Substitutions in a minibinder against Sphingomonas shikimate kinase

The binder covered a surface of shikimate kinase from Sphingomonas sp. formed mainly by helices and loops, where hydrophobic patches lay among charged side chains. The starting design, a 74-residue minibinder, met it chiefly through the first two of its three helices. All structures and binding effects described here were predicted by computation, and none was measured in a laboratory.

Target sequence: MTAQNGTAKSPPDRPIVLVGFMAAGKSRIGRILAERLKLRFVDSDRLIEQSYGMPIPRIFEDHGEAEFRKAERETISQLLSQEPQVIAVGGGAFIDELTRDALNRGACTVWLDAPFELVMERLGRSNARPLATGKSETELRALWNDRRQYYAEAQVRIDVAEPNQARIIGQIIGKLRQASQR

Starting binder sequence: MDAEEIKEYIEVYLDAAFNAWRAGNFDAFIDLLEYAQDYIDDLDEEDRERYREYFVRPFRRRLEEAELEELLEQ

A model of the two together, with the target as the first chain:
Amino acid sequence: MTAQNGTAKSPPDRPIVLVGFMAAGKSRIGRILAERLKLRFVDSDRLIEQSYGMPIPRIFEDHGEAEFRKAERETISQLLSQEPQVIAVGGGAFIDELTRDALNRGACTVWLDAPFELVMERLGRSNARPLATGKSETELRALWNDRRQYYAEAQVRIDVAEPNQARIIGQIIGKLRQASQR
Amino acid sequence: MDAEEIKEYIEVYLDAAFNAWRAGNFDAFIDLLEYAQDYIDDLDEEDRERYREYFVRPFRRRLEEAELEELLEQ
Repeated sequence: MTAQNGTAKSPPDRPIVLVGFMAAGKSRIGRILAERLKLRFVDSDRLIEQSYGMPIPRIFEDHGEAEFRKAERETISQLLSQEPQVIAVGGGAFIDELTRDALNRGACTVWLDAPFELVMERLGRSNARPLATGKSETELRALWNDRRQYYAEAQVRIDVAEPNQARIIGQIIGKLRQASQR
Repeated sequence: MDAEEIKEYIEVYLDAAFNAWRAGNFDAFIDLLEYAQDYIDDLDEEDRERYREYFVRPFRRRLEEAELEELLEQ
């Protein structure tokens, strides 16, 4: 009775990359997912900060945007070449076409799709509440809509409208198994 | 990272977020704000609440005052 359903317990053979708009929970869900799969979790932006010893805005100021983007591409390339791990990437990484193509070729990309209402609720709990309730709501919805067209190119989509962590993790794992069977 | 380094990072991100907001760069504002929140969210629960109070109230006031100043200039 040991061979039922084949290789369902096999470790993932590709990196898992989480993308999505703010409030989607990329880092939090990523840590729990990695723990469940017995993989490392890495946040690419945190690695870049560790490499420079400073926060990203200071990197822009001291070294310029072009150097940051080069470091971002190099960091992602290195992560994709390592043992499979769960990677959360910065907000701009999947917006950039070259990086998006590299991620989709080198990893299983998972879009944590947070509805705009959840984004607004999370902003209401954070520093951005005045923007969220004022003139900026229309612009934030437009930004959320605009970014969705790029996140939609991820291989897997997970709806996180109900932020139940166990359900979300179970759905990710189920979708990853379906994708690996292709 | 020690406590002083974490506070410095949060302050740098919040300052950058304010400047992006003032310049009308809402793309950058949202991303920078998320980074600051992520550093706070990675703390233990007691430190999280203390850091939210320490950073959130002054930052929100800063935004509200700047928004009011812009309205009065019209």

Each trial altered the parent, meaning the best design up to that point, and was compared with it. Substituted positions always refer to the binder.

Trial 1 changed D to S at position 42, in helix 2, and predicted binding was enhanced. The aspartate had formed salt bridges with target R31 and R46, whereas serine only grazed R31. The binder shifted, giving up some helix 1 contacts while its D31 paired with target R69, its N25 hydrogen-bonded to target E65 and its W21 reached target S136. The gain probably came from this repositioning. S42 was carried forward.

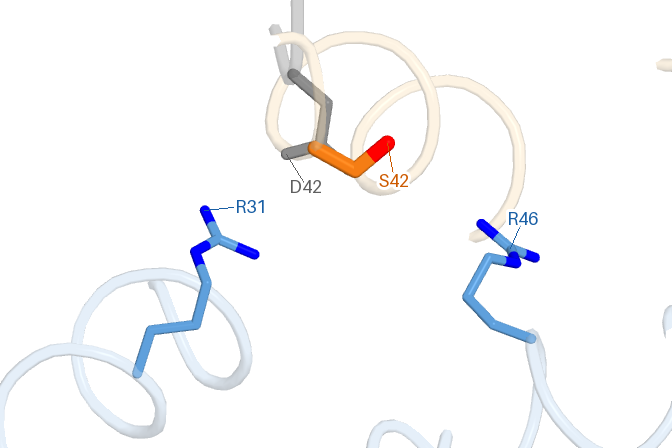
D to S at position 42 beside target R31 and R46, with the old side chain gray, the new one orange and target residues blue. Throughout, dashed lines are the polar contacts of just the one model drawn; only those that persist from model to model count as bonds in the text.

For R to V at position 60, in helix 3, computed binding in trial 2 was far lower. The arginine had hydrogen-bonded to the backbone of target G124, despite the like charge of target R129 nearby. Valine, short and unable to donate a side-chain hydrogen bond, merely brushed target L123 and R125. Reaching this loop apparently outweighed any repulsion.

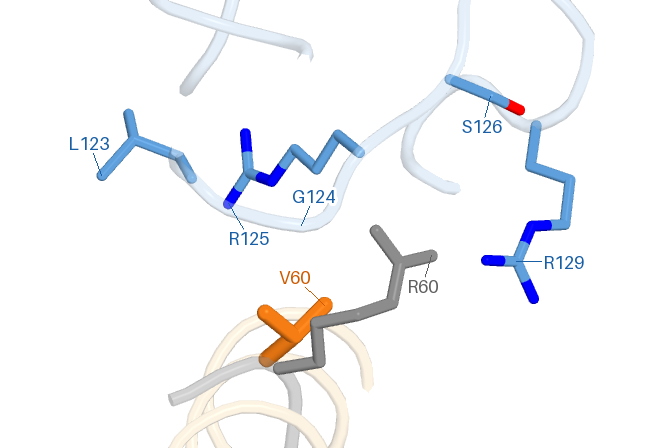
R to V at position 60, with target L123, G124, R125 and R129.

Trial 3 combined A to V at position 28 with Y to R at position 39, and predicted binding was on par with the parent's. Both helix 2 residues had made only marginal contact. Valine found no lasting partner, while arginine formed a salt bridge with target E49 but lay against the positive target R46, effects that may have cancelled. The parent was kept.

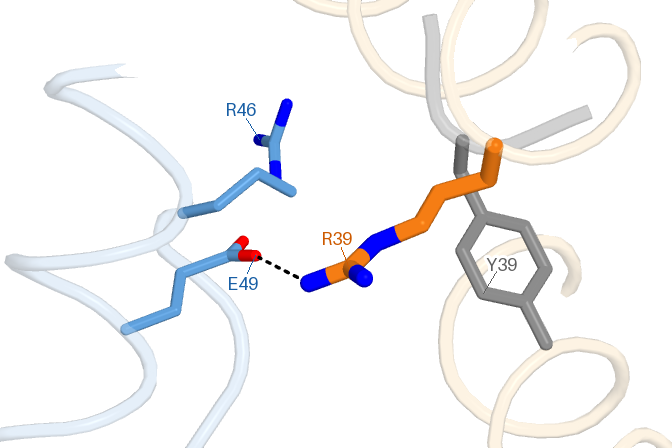
Y to R at position 39, with target R46 and E49.

With D to N at position 31 and E to D at position 34, the trial 4 binder was expected to bind far less tightly. Binder D31 had formed salt bridges with target R69 and R147 and a hydrogen bond to the G92 backbone; neutral asparagine managed only a hydrogen bond to R147. Binder D34 retained the glutamate's links to target M22, K26 and G91, though not G90. The lost charge at 31 was the likelier cause, although neither substitution was tested alone.

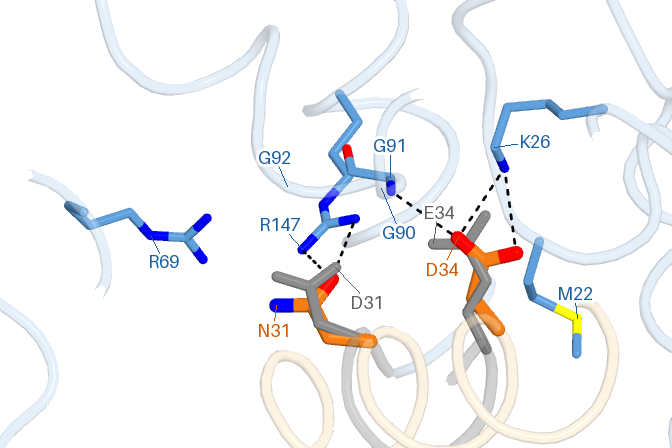
D to N at position 31 and E to D at position 34, with target M22, K26, R69, G90 to G92 and R147.

With E to T at position 34 and E to D at position 64 introduced in trial 5, modelled affinity held steady. Threonine still touched target M22 but gave up the K26 salt bridge and the G91 backbone hydrogen bond. Position 64 stayed peripheral. New contacts, including one from binder Q37 to the target A23 backbone, may have compensated. Neither substitution was retained.

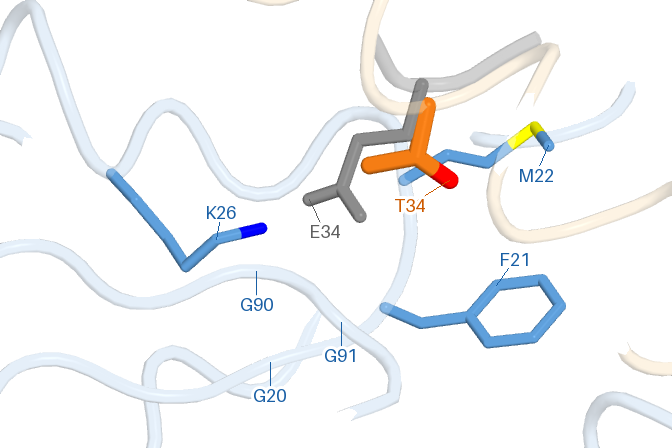
E to T at position 34, with target M22, K26, G90 and G91.

Following F to L at position 29 and L to Q at position 33 in trial 6, predicted binding was greatly reduced. The phenylalanine had rested against target L140, whereas leucine met L131. Glutamine pressed a polar group against target M22, which the original leucine had only skimmed, and the binder shifted. Either the lost ring or the added polarity could have suited this hydrophobic patch poorly.

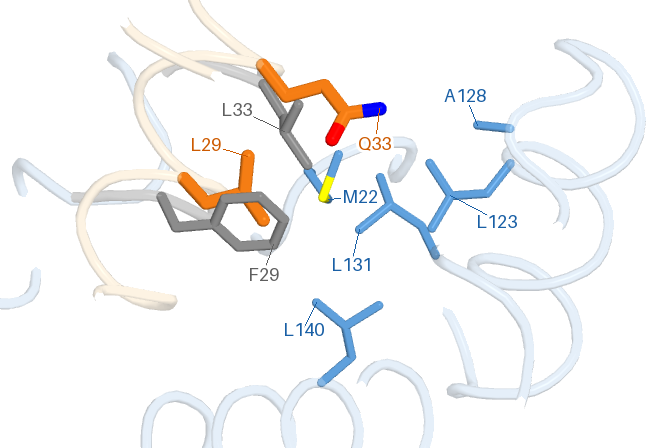
F to L at position 29 and L to Q at position 33, with target M22, L123, L131 and L140.

For E to D at position 34 together with V to Q at position 56, computed binding in trial 7 was higher. Aspartate again preserved the contacts with target M22, K26 and G91. In helix 3, valine had scarcely reached the target, but the longer, polar glutamine hydrogen-bonded to the backbone of target E121 and R122 and lay against G124. These bonds offered a plausible explanation, though the substitutions were not separated. Both entered the new parent, which strengthened the suspicion that N31 had caused the loss in trial 4.

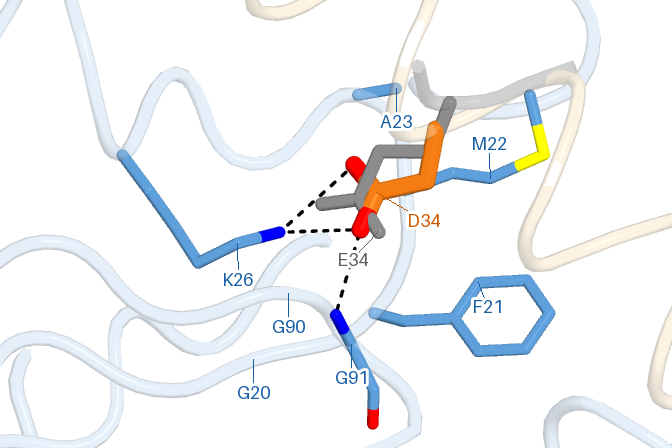
E to D at position 34, with target M22, K26, G90 and G91.

Trial 8 paired Y to W at position 35 with F to Y at position 59, and predicted binding matched the parent's. Binder Y35 had lain against target D45, I56 and F68 and hydrogen-bonded to R69. Tryptophan hydrogen-bonded to D45 instead and also reached target F60, which binder L32 ceased to touch. Binder Y59 kept the phenylalanine's contact with target L123 but not L131. The parent was unchanged.

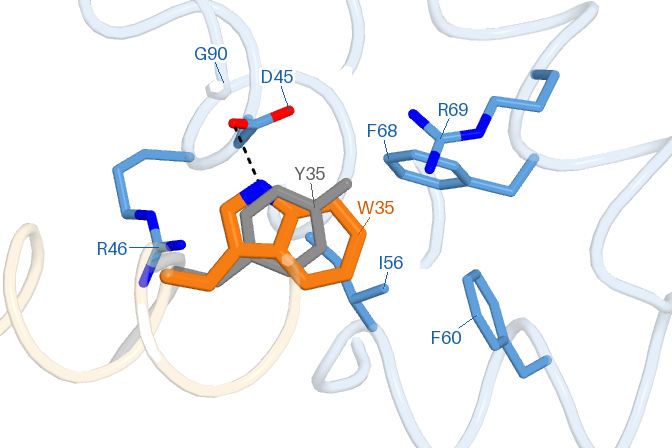
Y to W at position 35, with target D45, I56, F60, F68 and R69.

With A to G at position 16 and E to H at position 70, the trial 9 binder was expected to bind about as tightly. Removing the methyl group in helix 1 loosened contact with target P57. In helix 3, histidine replaced a salt bridge to target K135 with a hydrogen bond and side-chain packing. Both sites appeared tolerant, and neither substitution was kept.

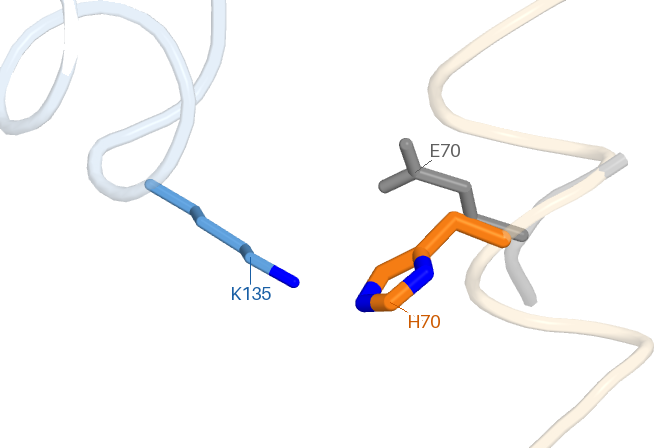
E to H at position 70, with target K135.

With Y to W at position 35 introduced alone in trial 10, modelled affinity held steady. Tryptophan again exchanged the hydrogen bond to target R69 for one to D45 and took over target F60 from binder L32. The larger ring seemed to redistribute contacts without net benefit, and F to Y at position 59 had probably been near neutral too. Y35 remained.

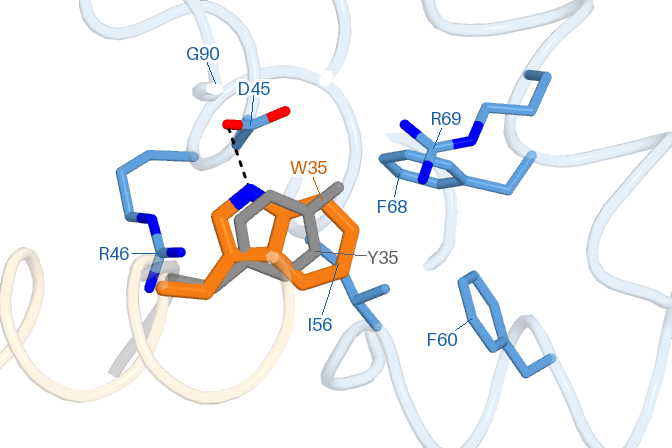
Y to W at position 35, with target D45, I56, F60, F68 and R69.

Following D to R at position 38 and F to A at position 55 in trial 11, predicted binding was reduced. Binder D38 had touched target S27, close to the acidic D43 and D45. Arginine formed salt bridges with both acids but approached the positive target K26, while alanine lost the phenylalanine's contact with target L123. The binder shifted, and its D31 parted from target R69. These losses apparently outweighed the new charge pairs.

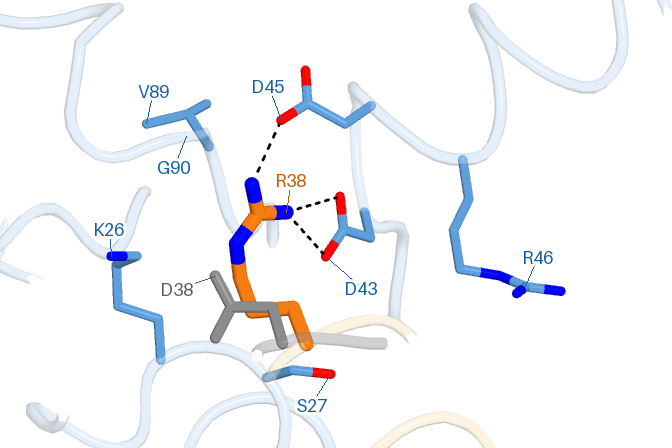
D to R at position 38, with target K26, S27, D43 and D45.

For L to F at position 33 with D to H at position 38, computed binding in trial 12 was far lower. Phenylalanine added target L123 to the leucine's contact with M22, while histidine made only glancing contact with target S27 and D43. The salt bridge from binder D31 to target R69 again disappeared. The bulkier side chains may have disturbed the seating of helix 2.

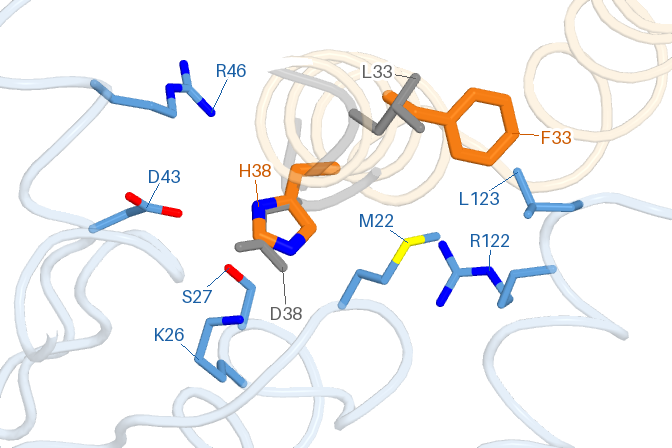
L to F at position 33 and D to H at position 38, with target M22, S27, D43 and L123.

Trial 13 combined D to E at position 38 with Y to Q at position 39, and predicted binding was weaker than the parent's. Glutamate gained a salt bridge with target K26 and hydrogen bonds to S27, while glutamine replaced the ring's packing against target R46 with a hydrogen bond. Binder Y35 lost its bond to target R69, but the otherwise favorable-looking contacts did not readily explain the decline.

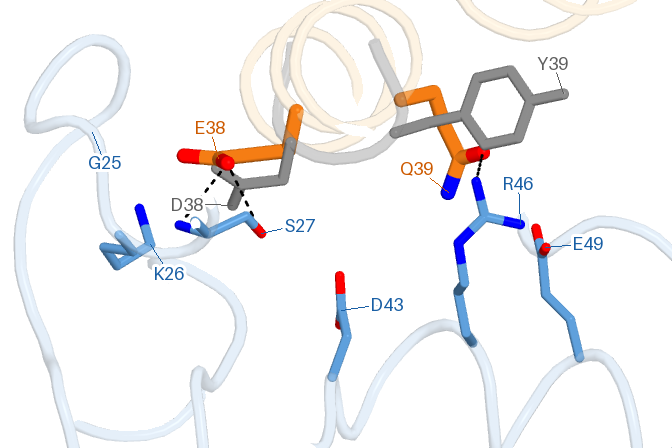
D to E at position 38 and Y to Q at position 39, with target K26, S27 and R46.

With Y to Q at position 35, the trial 14 binder was expected to bind about as tightly. Glutamine still lay against target D45 and I56 but lost F68 and the hydrogen bond to R69. Neither the ring nor that bond therefore seemed essential. The parent was retained.

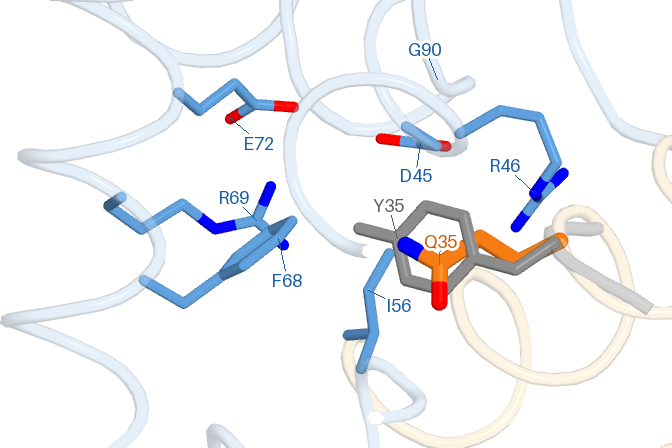
Y to Q at position 35, with target D45, I56, F68 and R69.

With L to V at position 32 and Y to L at position 51 introduced in trial 15, modelled affinity fell. The shorter valine kept target P57 but no longer reached F60. Binder Y51 had lain along target R122 and hydrogen-bonded to its backbone, whereas leucine made no stable contact. Since binder L32 had lost F60 without penalty in the W35 variants, the missing tyrosine was the stronger suspect, although tryptophan had covered F60 in those designs.

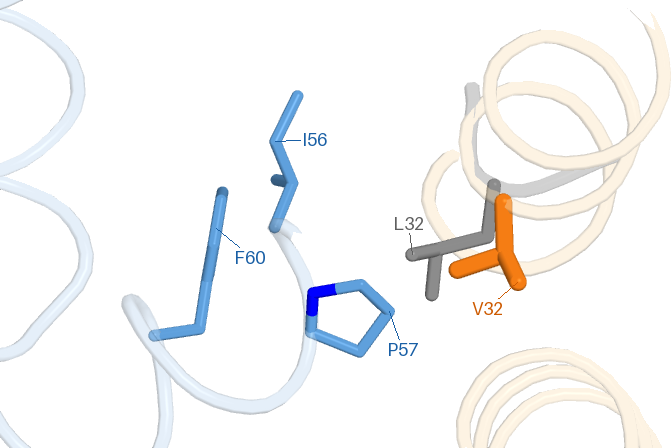
L to V at position 32, with target I56, P57 and F60.

The best design overall came from trial 7 and carried D to S at position 42, E to D at position 34 and V to Q at position 56. It was predicted to bind far better than the start, with a confidently modelled interface.

Final binder sequence: MDAEEIKEYIEVYLDAAFNAWRAGNFDAFIDLLDYAQDYIDSLDEEDRERYREYFQRPFRRRLEEAELEELLEQ

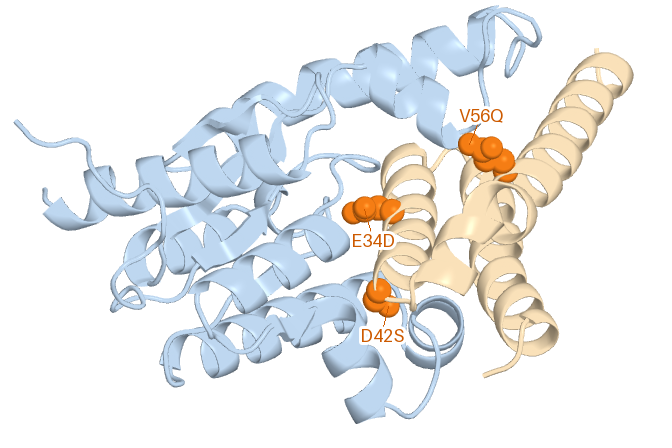
The final complex, with the target pale blue, the binder pale orange and side chains that differ from the start as orange spheres.

The predictions favored a binder centered on helix 2, with an acid at 31 between target R69 and R147, hydrophobic F29, L32 and L33 against target L140, F60 and M22, and a small, neutral serine at 42. In helix 3, they favored long side chains able to hydrogen-bond to the target backbone from E121 to G124, namely Y51, Q56 and R60, with F55 against target L123. Binder positions 16, 34, 35 and 70 were more permissive.

The clearest substitution to avoid was valine at 60. Evidence from paired substitutions also argued against neutralizing 31, shrinking 29, 32, 51 or 55, making 33 polar or bulkier, and replacing D38, despite its acidic neighbors on the target. Added salt bridges did not by themselves ensure better predicted binding.